# Mutations in a minibinder against a bacterial macro domain-containing protein

The target was a bacterial macro domain-containing protein: MIRHGNLLDADAEALVNAVNTVGVMGKGIALAFKRAYPANYAVYRAACAAGTVRLGQVFVYDSGVPGRHRYVINFPTKRHWRSRSQLADVTAGLADLVRVLREHRITSVAVPALGCGNGSLDWADVRPLIEAALADLPEVRVHLYPPT

The starting minibinder was: MSVEELKERLARALQRYASTGASSEAKRELARAAVRLFRALRGTRELKILARFFREAFGDDPEIRRLMEEVRRQ

The two are predicted to dock like this:
Amino acid sequence: MIRHGNLLDADAEALVNAVNTVGVMGKGIALAFKRAYPANYAVYRAACAAGTVRLGQVFVYDSGVPGRHRYVINFPTKRHWRSRSQLADVTAGLADLVRVLREHRITSVAVPALGCGNGSLDWADVRPLIEAALADLPEVRVHLYPPT
Amino acid sequence: MSVEELKERLARALQRYASTGASSEAKRELARAAVRLFRALRGTRELKILARFFREAFGDDPEIRRLMEEVRRQ
Repeated sequence: MIRHGNLLDADAEALVNAVNTVGVMGKGIALAFKRAYPANYAVYRAACAAGTVRLGQVFVYDSGVPGRHRYVINFPTKRHWRSRSQLADVTAGLADLVRVLREHRITSVAVPALGCGNGSLDWADVRPLIEAALADLPEVRVHLYPPT
Repeated sequence: MSVEELKERLARALQRYASTGASSEAKRELARAAVRLFRALRGTRELKILARFFREAFGDDPEIRRLMEEVRRQ
């Protein structure tokens, strides 16, 4: 389902956050996530400092609170905040997102326009990748947020 | 054990901590992995940075502090 407005307000169990691998949530949706989920940010930054947040893998944060917004799924779309995104990295990350959604039995997810903001990918290229990956999970309710 | 292997262990412990809602088992593994890596990085600028971020993430958790102290005494 296509949604507009603030992804952080989505009626979903999991929220996907587009991040870099160097530990900065400085602009756009990532800054909103830093402000709303400071514990997620702190753990993400420690993981980046350990050198272990990598393109093609998501970093899952479970708040432990059942229901809406239980999970923040940090999805790296670029190495550094000044870098551009690559479609291959989005594709690999989406495969890992699918694995995580299955593993944690997540039934609803809000997904942003991965790599389309500061990463400079074209939404026309990214949208089909997201839809194709999540078609493997027909029981998962998807809220897709196009670029603003 | 190499620094790279110790970093990978800390990475797995951080992911388990984050993805299990900070379970007690995950905290124990995190404390062990952190202390071992910090020992291997002693005296480096990298330790100073990593320890600061670790303290910001976990420094207010008395269970993690206790578990790290236990590991340090071993």

All structures and binding outcomes here are computed predictions, with no experiments behind them.

1. The mutant with K to R at position 7 and L to F at position 14 was predicted to roughly keep the starting affinity. On the binder's first helix, R7 hydrogen-bonded to the backbone of target A50, and F14 reached beyond target A47 to A46 and A50. Binder A18, however, lost target Y61. The starting design remained the baseline.

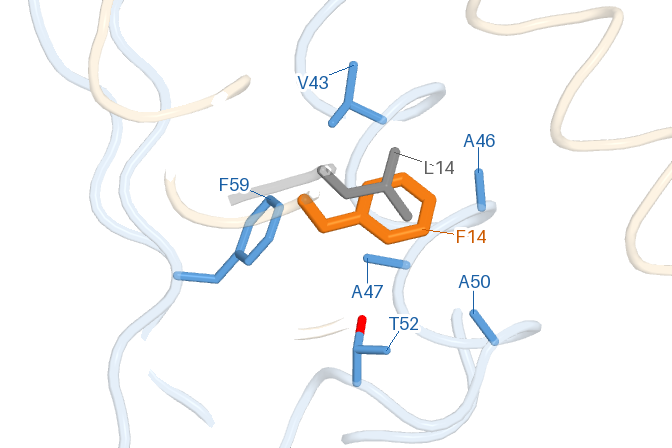
L to F at position 14 near target A46, A47 and A50, with the old side chain gray, the new one orange and target residues blue. In every panel, a dashed line is a polar contact in that particular model; a bond that most other predictions lack is treated as absent in the text.

2. With K to Q at position 7, L to N at 10 and Q to E at 15, the binder's modelled hold loosened. Q7 and N10 stayed peripheral. E15 formed a salt bridge with target R99, but gave up Q15's packing on target F59 and its hydrogen bond to the V60 backbone, perhaps a poor trade. The baseline stood.

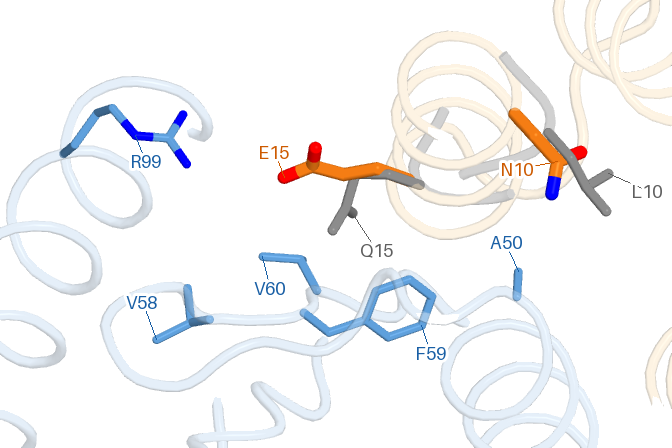
Q to E at position 15 and L to N at 10, with target A50, F59, V60 and R99.

3. Together, A to T at position 11, Q to I at 15 and L to I at 50 sharply reduced predicted binding. The model could not place this mutant reliably, and it was dropped. Threonine may have crowded target T52, and isoleucine's side chain could not replace Q15's hydrogen bond.

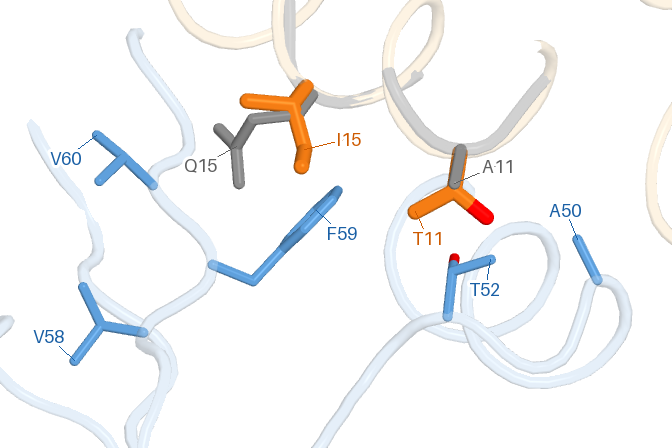
Q to I at position 15 and A to T at 11, overlaid on the baseline pose near target T52, F59 and V60.

4. Next came A to D at position 13, L to F at 14 and S to R at 19. Predicted binding declined steeply, with no dependable pose, and none was kept. F14 had been tolerated before, so suspicion fell on the new charge at 13, away from the interface, or on arginine where small S19 had met target V60.

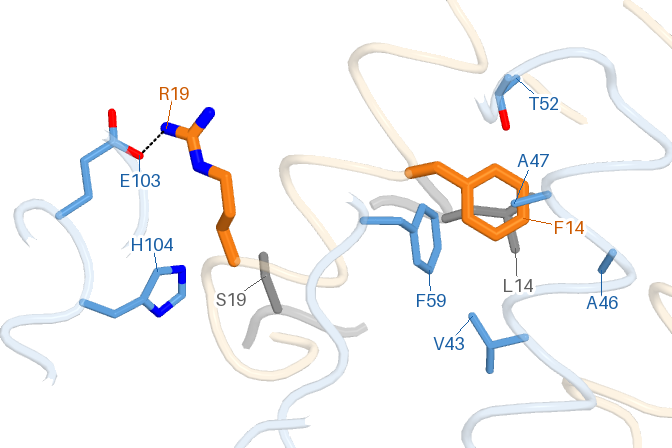
L to F at position 14 and S to R at 19, with target A47, F59, E103 and H104.

5. For L to S at position 10 and L to A at 50, binding was predicted to be much weaker than the baseline. Neither smaller side chain held a steady contact, so L50's packing on target A49 disappeared. Binder F58 also lost target V43, and binder R52 approached the like-charged target R45. Both mutations were discarded.

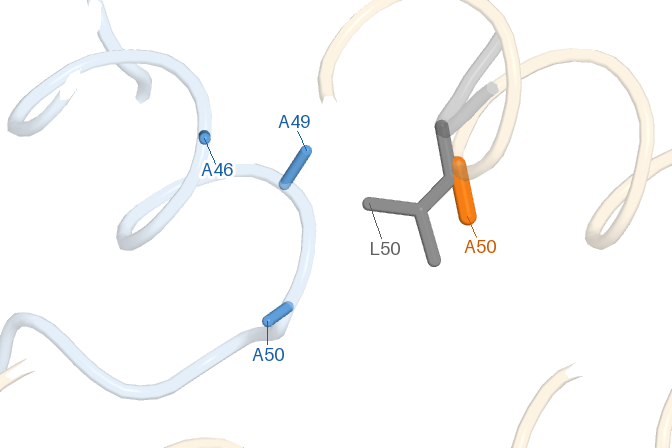
L to A at position 50, with target A46, A49 and A50.

6. The mutant with L to Y at position 50 and E to Q at 56, both on the third helix, was expected to lose much of its affinity. It had no trustworthy pose and was set aside. Tyrosine may have been too bulky beside target A49, while glutamine lacked the charge for E56's salt bridge with target R45.

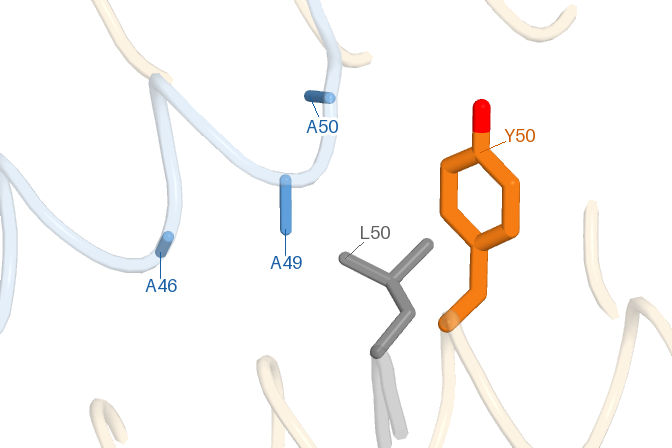
L to Y at position 50, with target A46, A49 and A50.

7. With E to K at position 56 and A to K at 57, the predicted hold loosened greatly. No reliable pose emerged, and the baseline stayed. Lysines plausibly repelled target R45 and crowded the spot where A57 had rested on target A42.

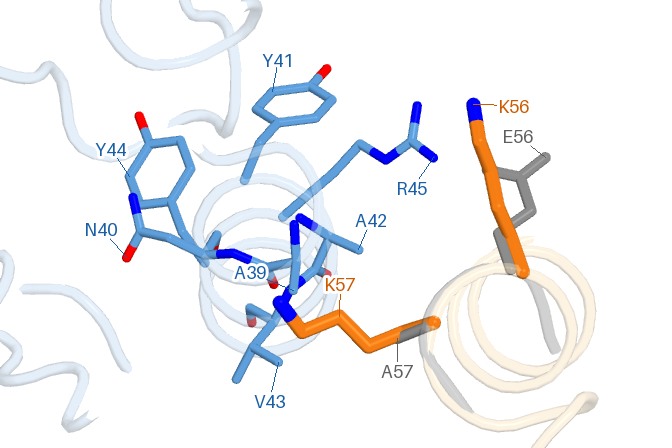
E to K at position 56 and A to K at 57, overlaid on the baseline pose near target A42 and R45.

8. In this binder, Y to Q at position 17 with F to W at 53 strongly reduced predicted binding. The placement was uncertain, and neither was retained. Glutamine removed the ring that had covered target V43, and tryptophan may have fitted poorly against target R45 and A49.

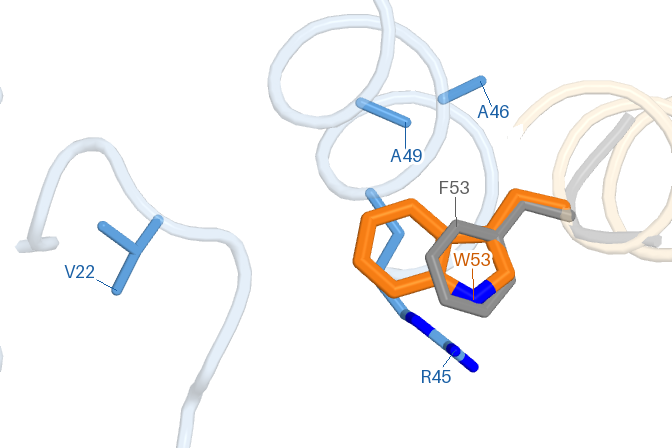
F to W at position 53, with target R45, A46 and A49.

9. The next mutations were A to G at position 11 and L to F at 14. The predicted outcome was a large improvement. G11 only grazed target T52, while F14 lay across target A46, A47 and F59, and Q15 added packing on target V60. Since F14 had brought no gain in mutant 1, glycine may have made room for the ring to settle between the target's helix and strand. This became the baseline.

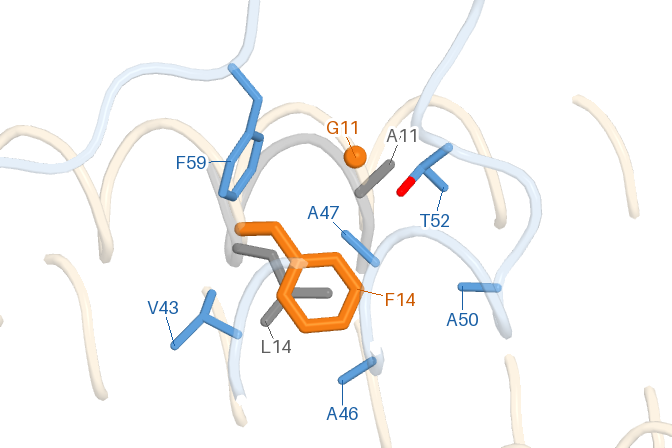
L to F at position 14 and A to G at 11, with target A46, A47, T52 and F59.

10. For Q to R at position 15, F to M at 53 and E to G at 56, predicted binding was essentially unchanged. R15 kept target F59 and traded V60 for hydrogen bonds to Q57 and the T52 backbone. M53 covered the same patch as phenylalanine, while G56 lost the salt bridge to target R45. Gains and losses may have cancelled, and the baseline stayed.

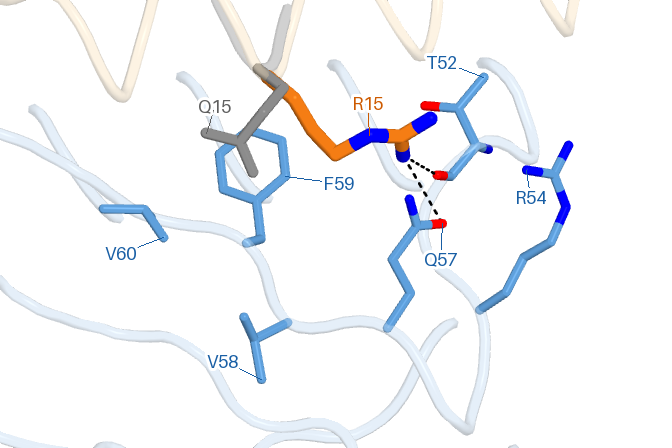
Q to R at position 15, with target T52, Q57, F59 and V60.

11. The mutant with L to Y at position 50 and A to M at 57 was predicted to lose considerable affinity. It lacked a credible pose and was dropped. Both mutations added bulk against the target's helix, at A49 and A42, echoing mutants 6 and 7 without isolating either position.

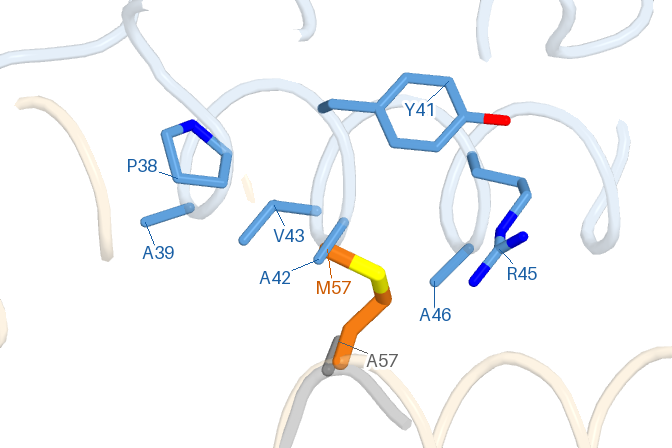
A to M at position 57, overlaid on the baseline pose near target A42, V43 and A46.

12. With K to R at position 7 and L to A at 50, the modelled hold tightened. Where lysine had hardly reached, R7 hydrogen-bonded to the target's A50 backbone and packed on G51. Binder A50 kept target A50 but released A49. Binder L10 and F14 gained target T52, although E8 lost its salt bridge with target R54. Both mutations had appeared earlier without benefit, so context evidently mattered. Both entered the baseline.

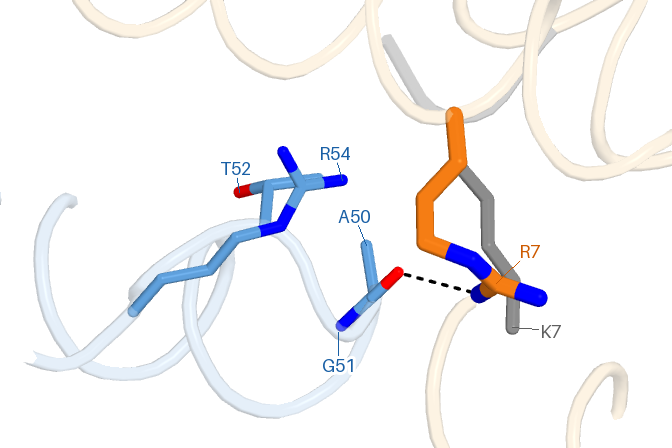
K to R at position 7, with target A50, G51, T52 and R54.

13. Together, R to E at binder position 45, F to P at 53 and Q to E at 74 boosted predicted binding. Positions 45 and 74 made no steady contact before or after. P53 kept phenylalanine's contacts with target R45, A46 and A49, while binder F14 gained target A50 and binder I49 gained target A49. Compact proline may have allowed a closer fit, though the charge changes could also have contributed. All three were carried forward.

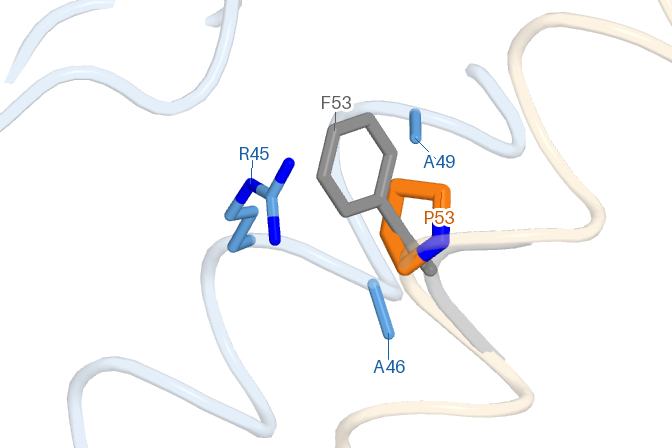
F to P at position 53, with target R45, A46 and A49.

14. Then came F to L at position 14 and P to F at 53, both returns to starting residues. Predicted binding declined sharply. L14 kept only target A46 and A47, F53 missed A46, and binder R7 and L10 lost their grip around the target's G51–T52 loop. Regaining E8's salt bridge did not compensate, and the baseline stood.

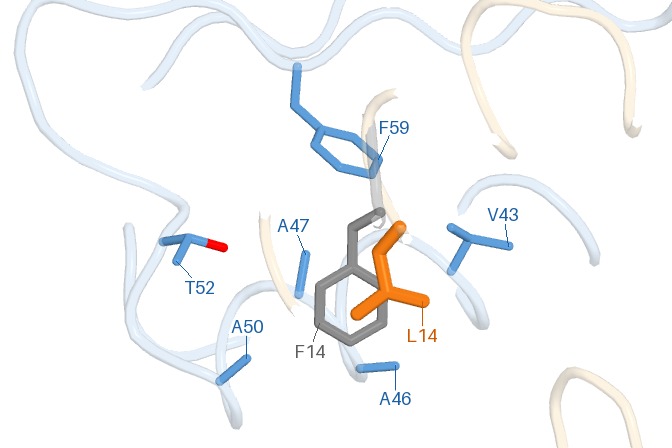
F to L at position 14, with target A46, A47, A50, T52 and F59.

15. For F to L at position 14 and P to G at 53, computed binding was much weaker than the baseline. L14 kept target F59 this time, but lost A50 and T52. Without a side chain, G53 merely brushed target A46 and A49. Thinner packing from both helices was a plausible cause, and neither mutation was kept.

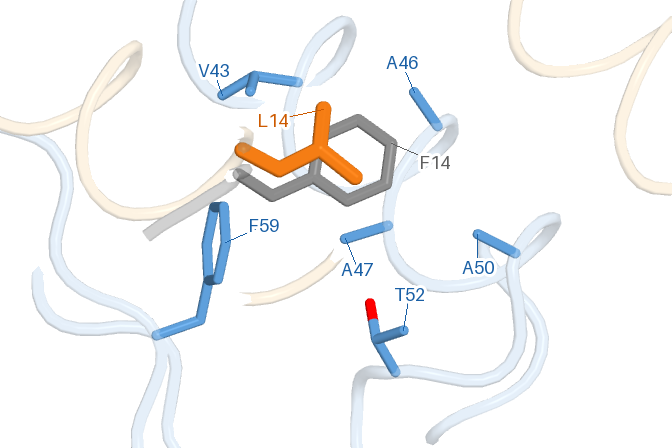
F to L at position 14, with target A46, A47, A50, T52 and F59.

16. The mutant with I to M at position 49 and F to E at 58 was expected to lose much affinity. M49 scarcely reached target A49, E58 left target V43, and F14 lost target A50 and T52. A charged group was probably a poor substitute for a ring against valine. The baseline was retained.

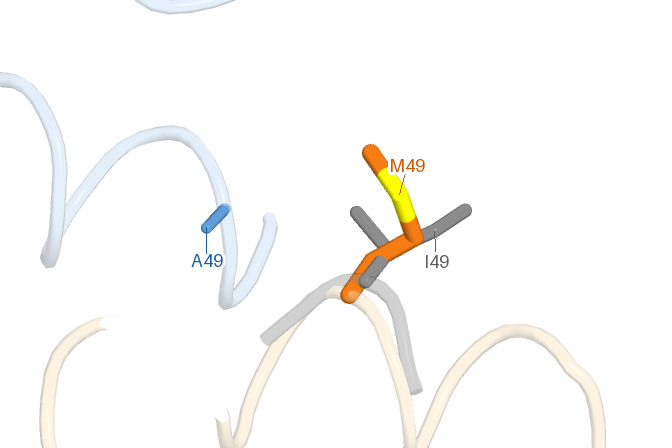
I to M at position 49, with target A49.

17. With F to I at position 14 and Q to T at 15, the predicted hold stayed about the same. I14 kept target A46, A47 and F59 but lost A50 and T52, and T15 lost the hydrogen bond to target V60. The G11 backbone gained one to target T52, and E8's salt bridge returned. The contacts did not fully explain this tolerance, though the retained P53 may have helped. The baseline was unchanged.

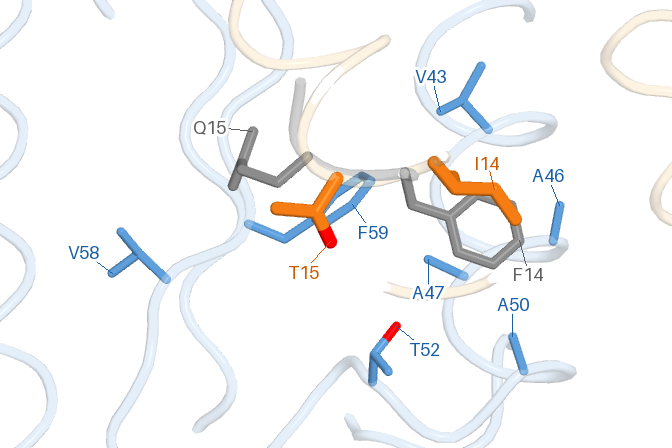
F to I at position 14 and Q to T at 15, with target A46, A47, T52 and F59.

18. In this binder, Q to D at position 15 with F to A at 54 greatly reduced predicted binding, leaving no convincing pose. Aspartate was probably ill suited to target F59 and the V60 backbone. F54 had hardly met the target, so its removal may instead have hollowed the binder's core. Neither was adopted.

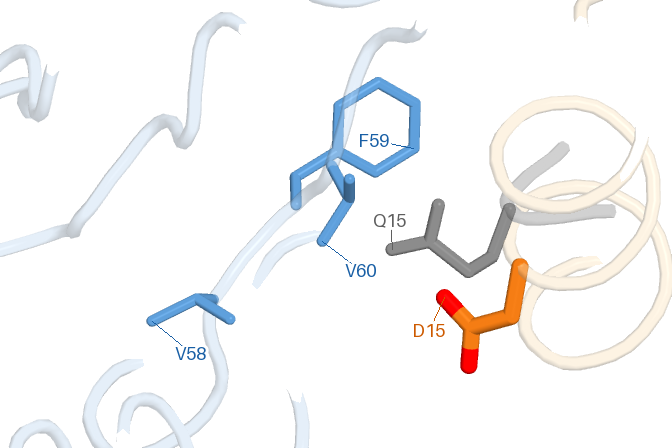
Q to D at position 15, overlaid on the baseline pose near target V58, F59 and V60.

The best design was mutant 13, with a confidently modelled interface and far better predicted binding than the start: MSVEELRERLGRAFQRYASTGASSEAKRELARAAVRLFRALRGTEELKIAARPFREAFGDDPEIRRLMEEVRRE

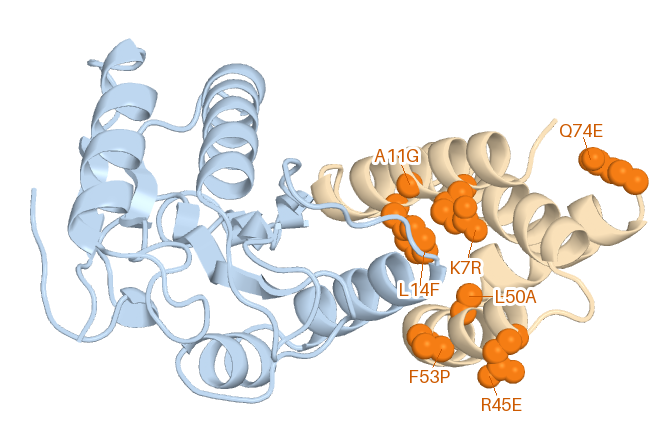
The final complex, with the target pale blue, the binder pale orange and side chains that differ from the start as orange spheres.

Overall, the predictions favored close, largely nonpolar packing on the target's alanine-rich helix and neighbouring strand. On the binder's first helix, they favored G11 paired with F14, spanning target A46, A47, A50, T52 and F59, although isoleucine at 14 was tolerated in one combination. R7 supplied a hydrogen bond to the target's backbone, as did Q15, where arginine and threonine also appeared in mutants that held level. L10 covered target T52, and small A18 and S19 sat against the strand.

On the third helix, the predictions favored nonpolar I49 and compact A50, P53 and A57, with F58 joining the first helix's Y17 over target V43. Salt bridges from E8 and E56 seemed dispensable. The features to avoid, each seen only alongside other mutations, were acidic residues at 15, bulk at 50 or 57, lysine facing target R45, glycine or tryptophan at 53, and loss of the rings at 17, 54 or 58.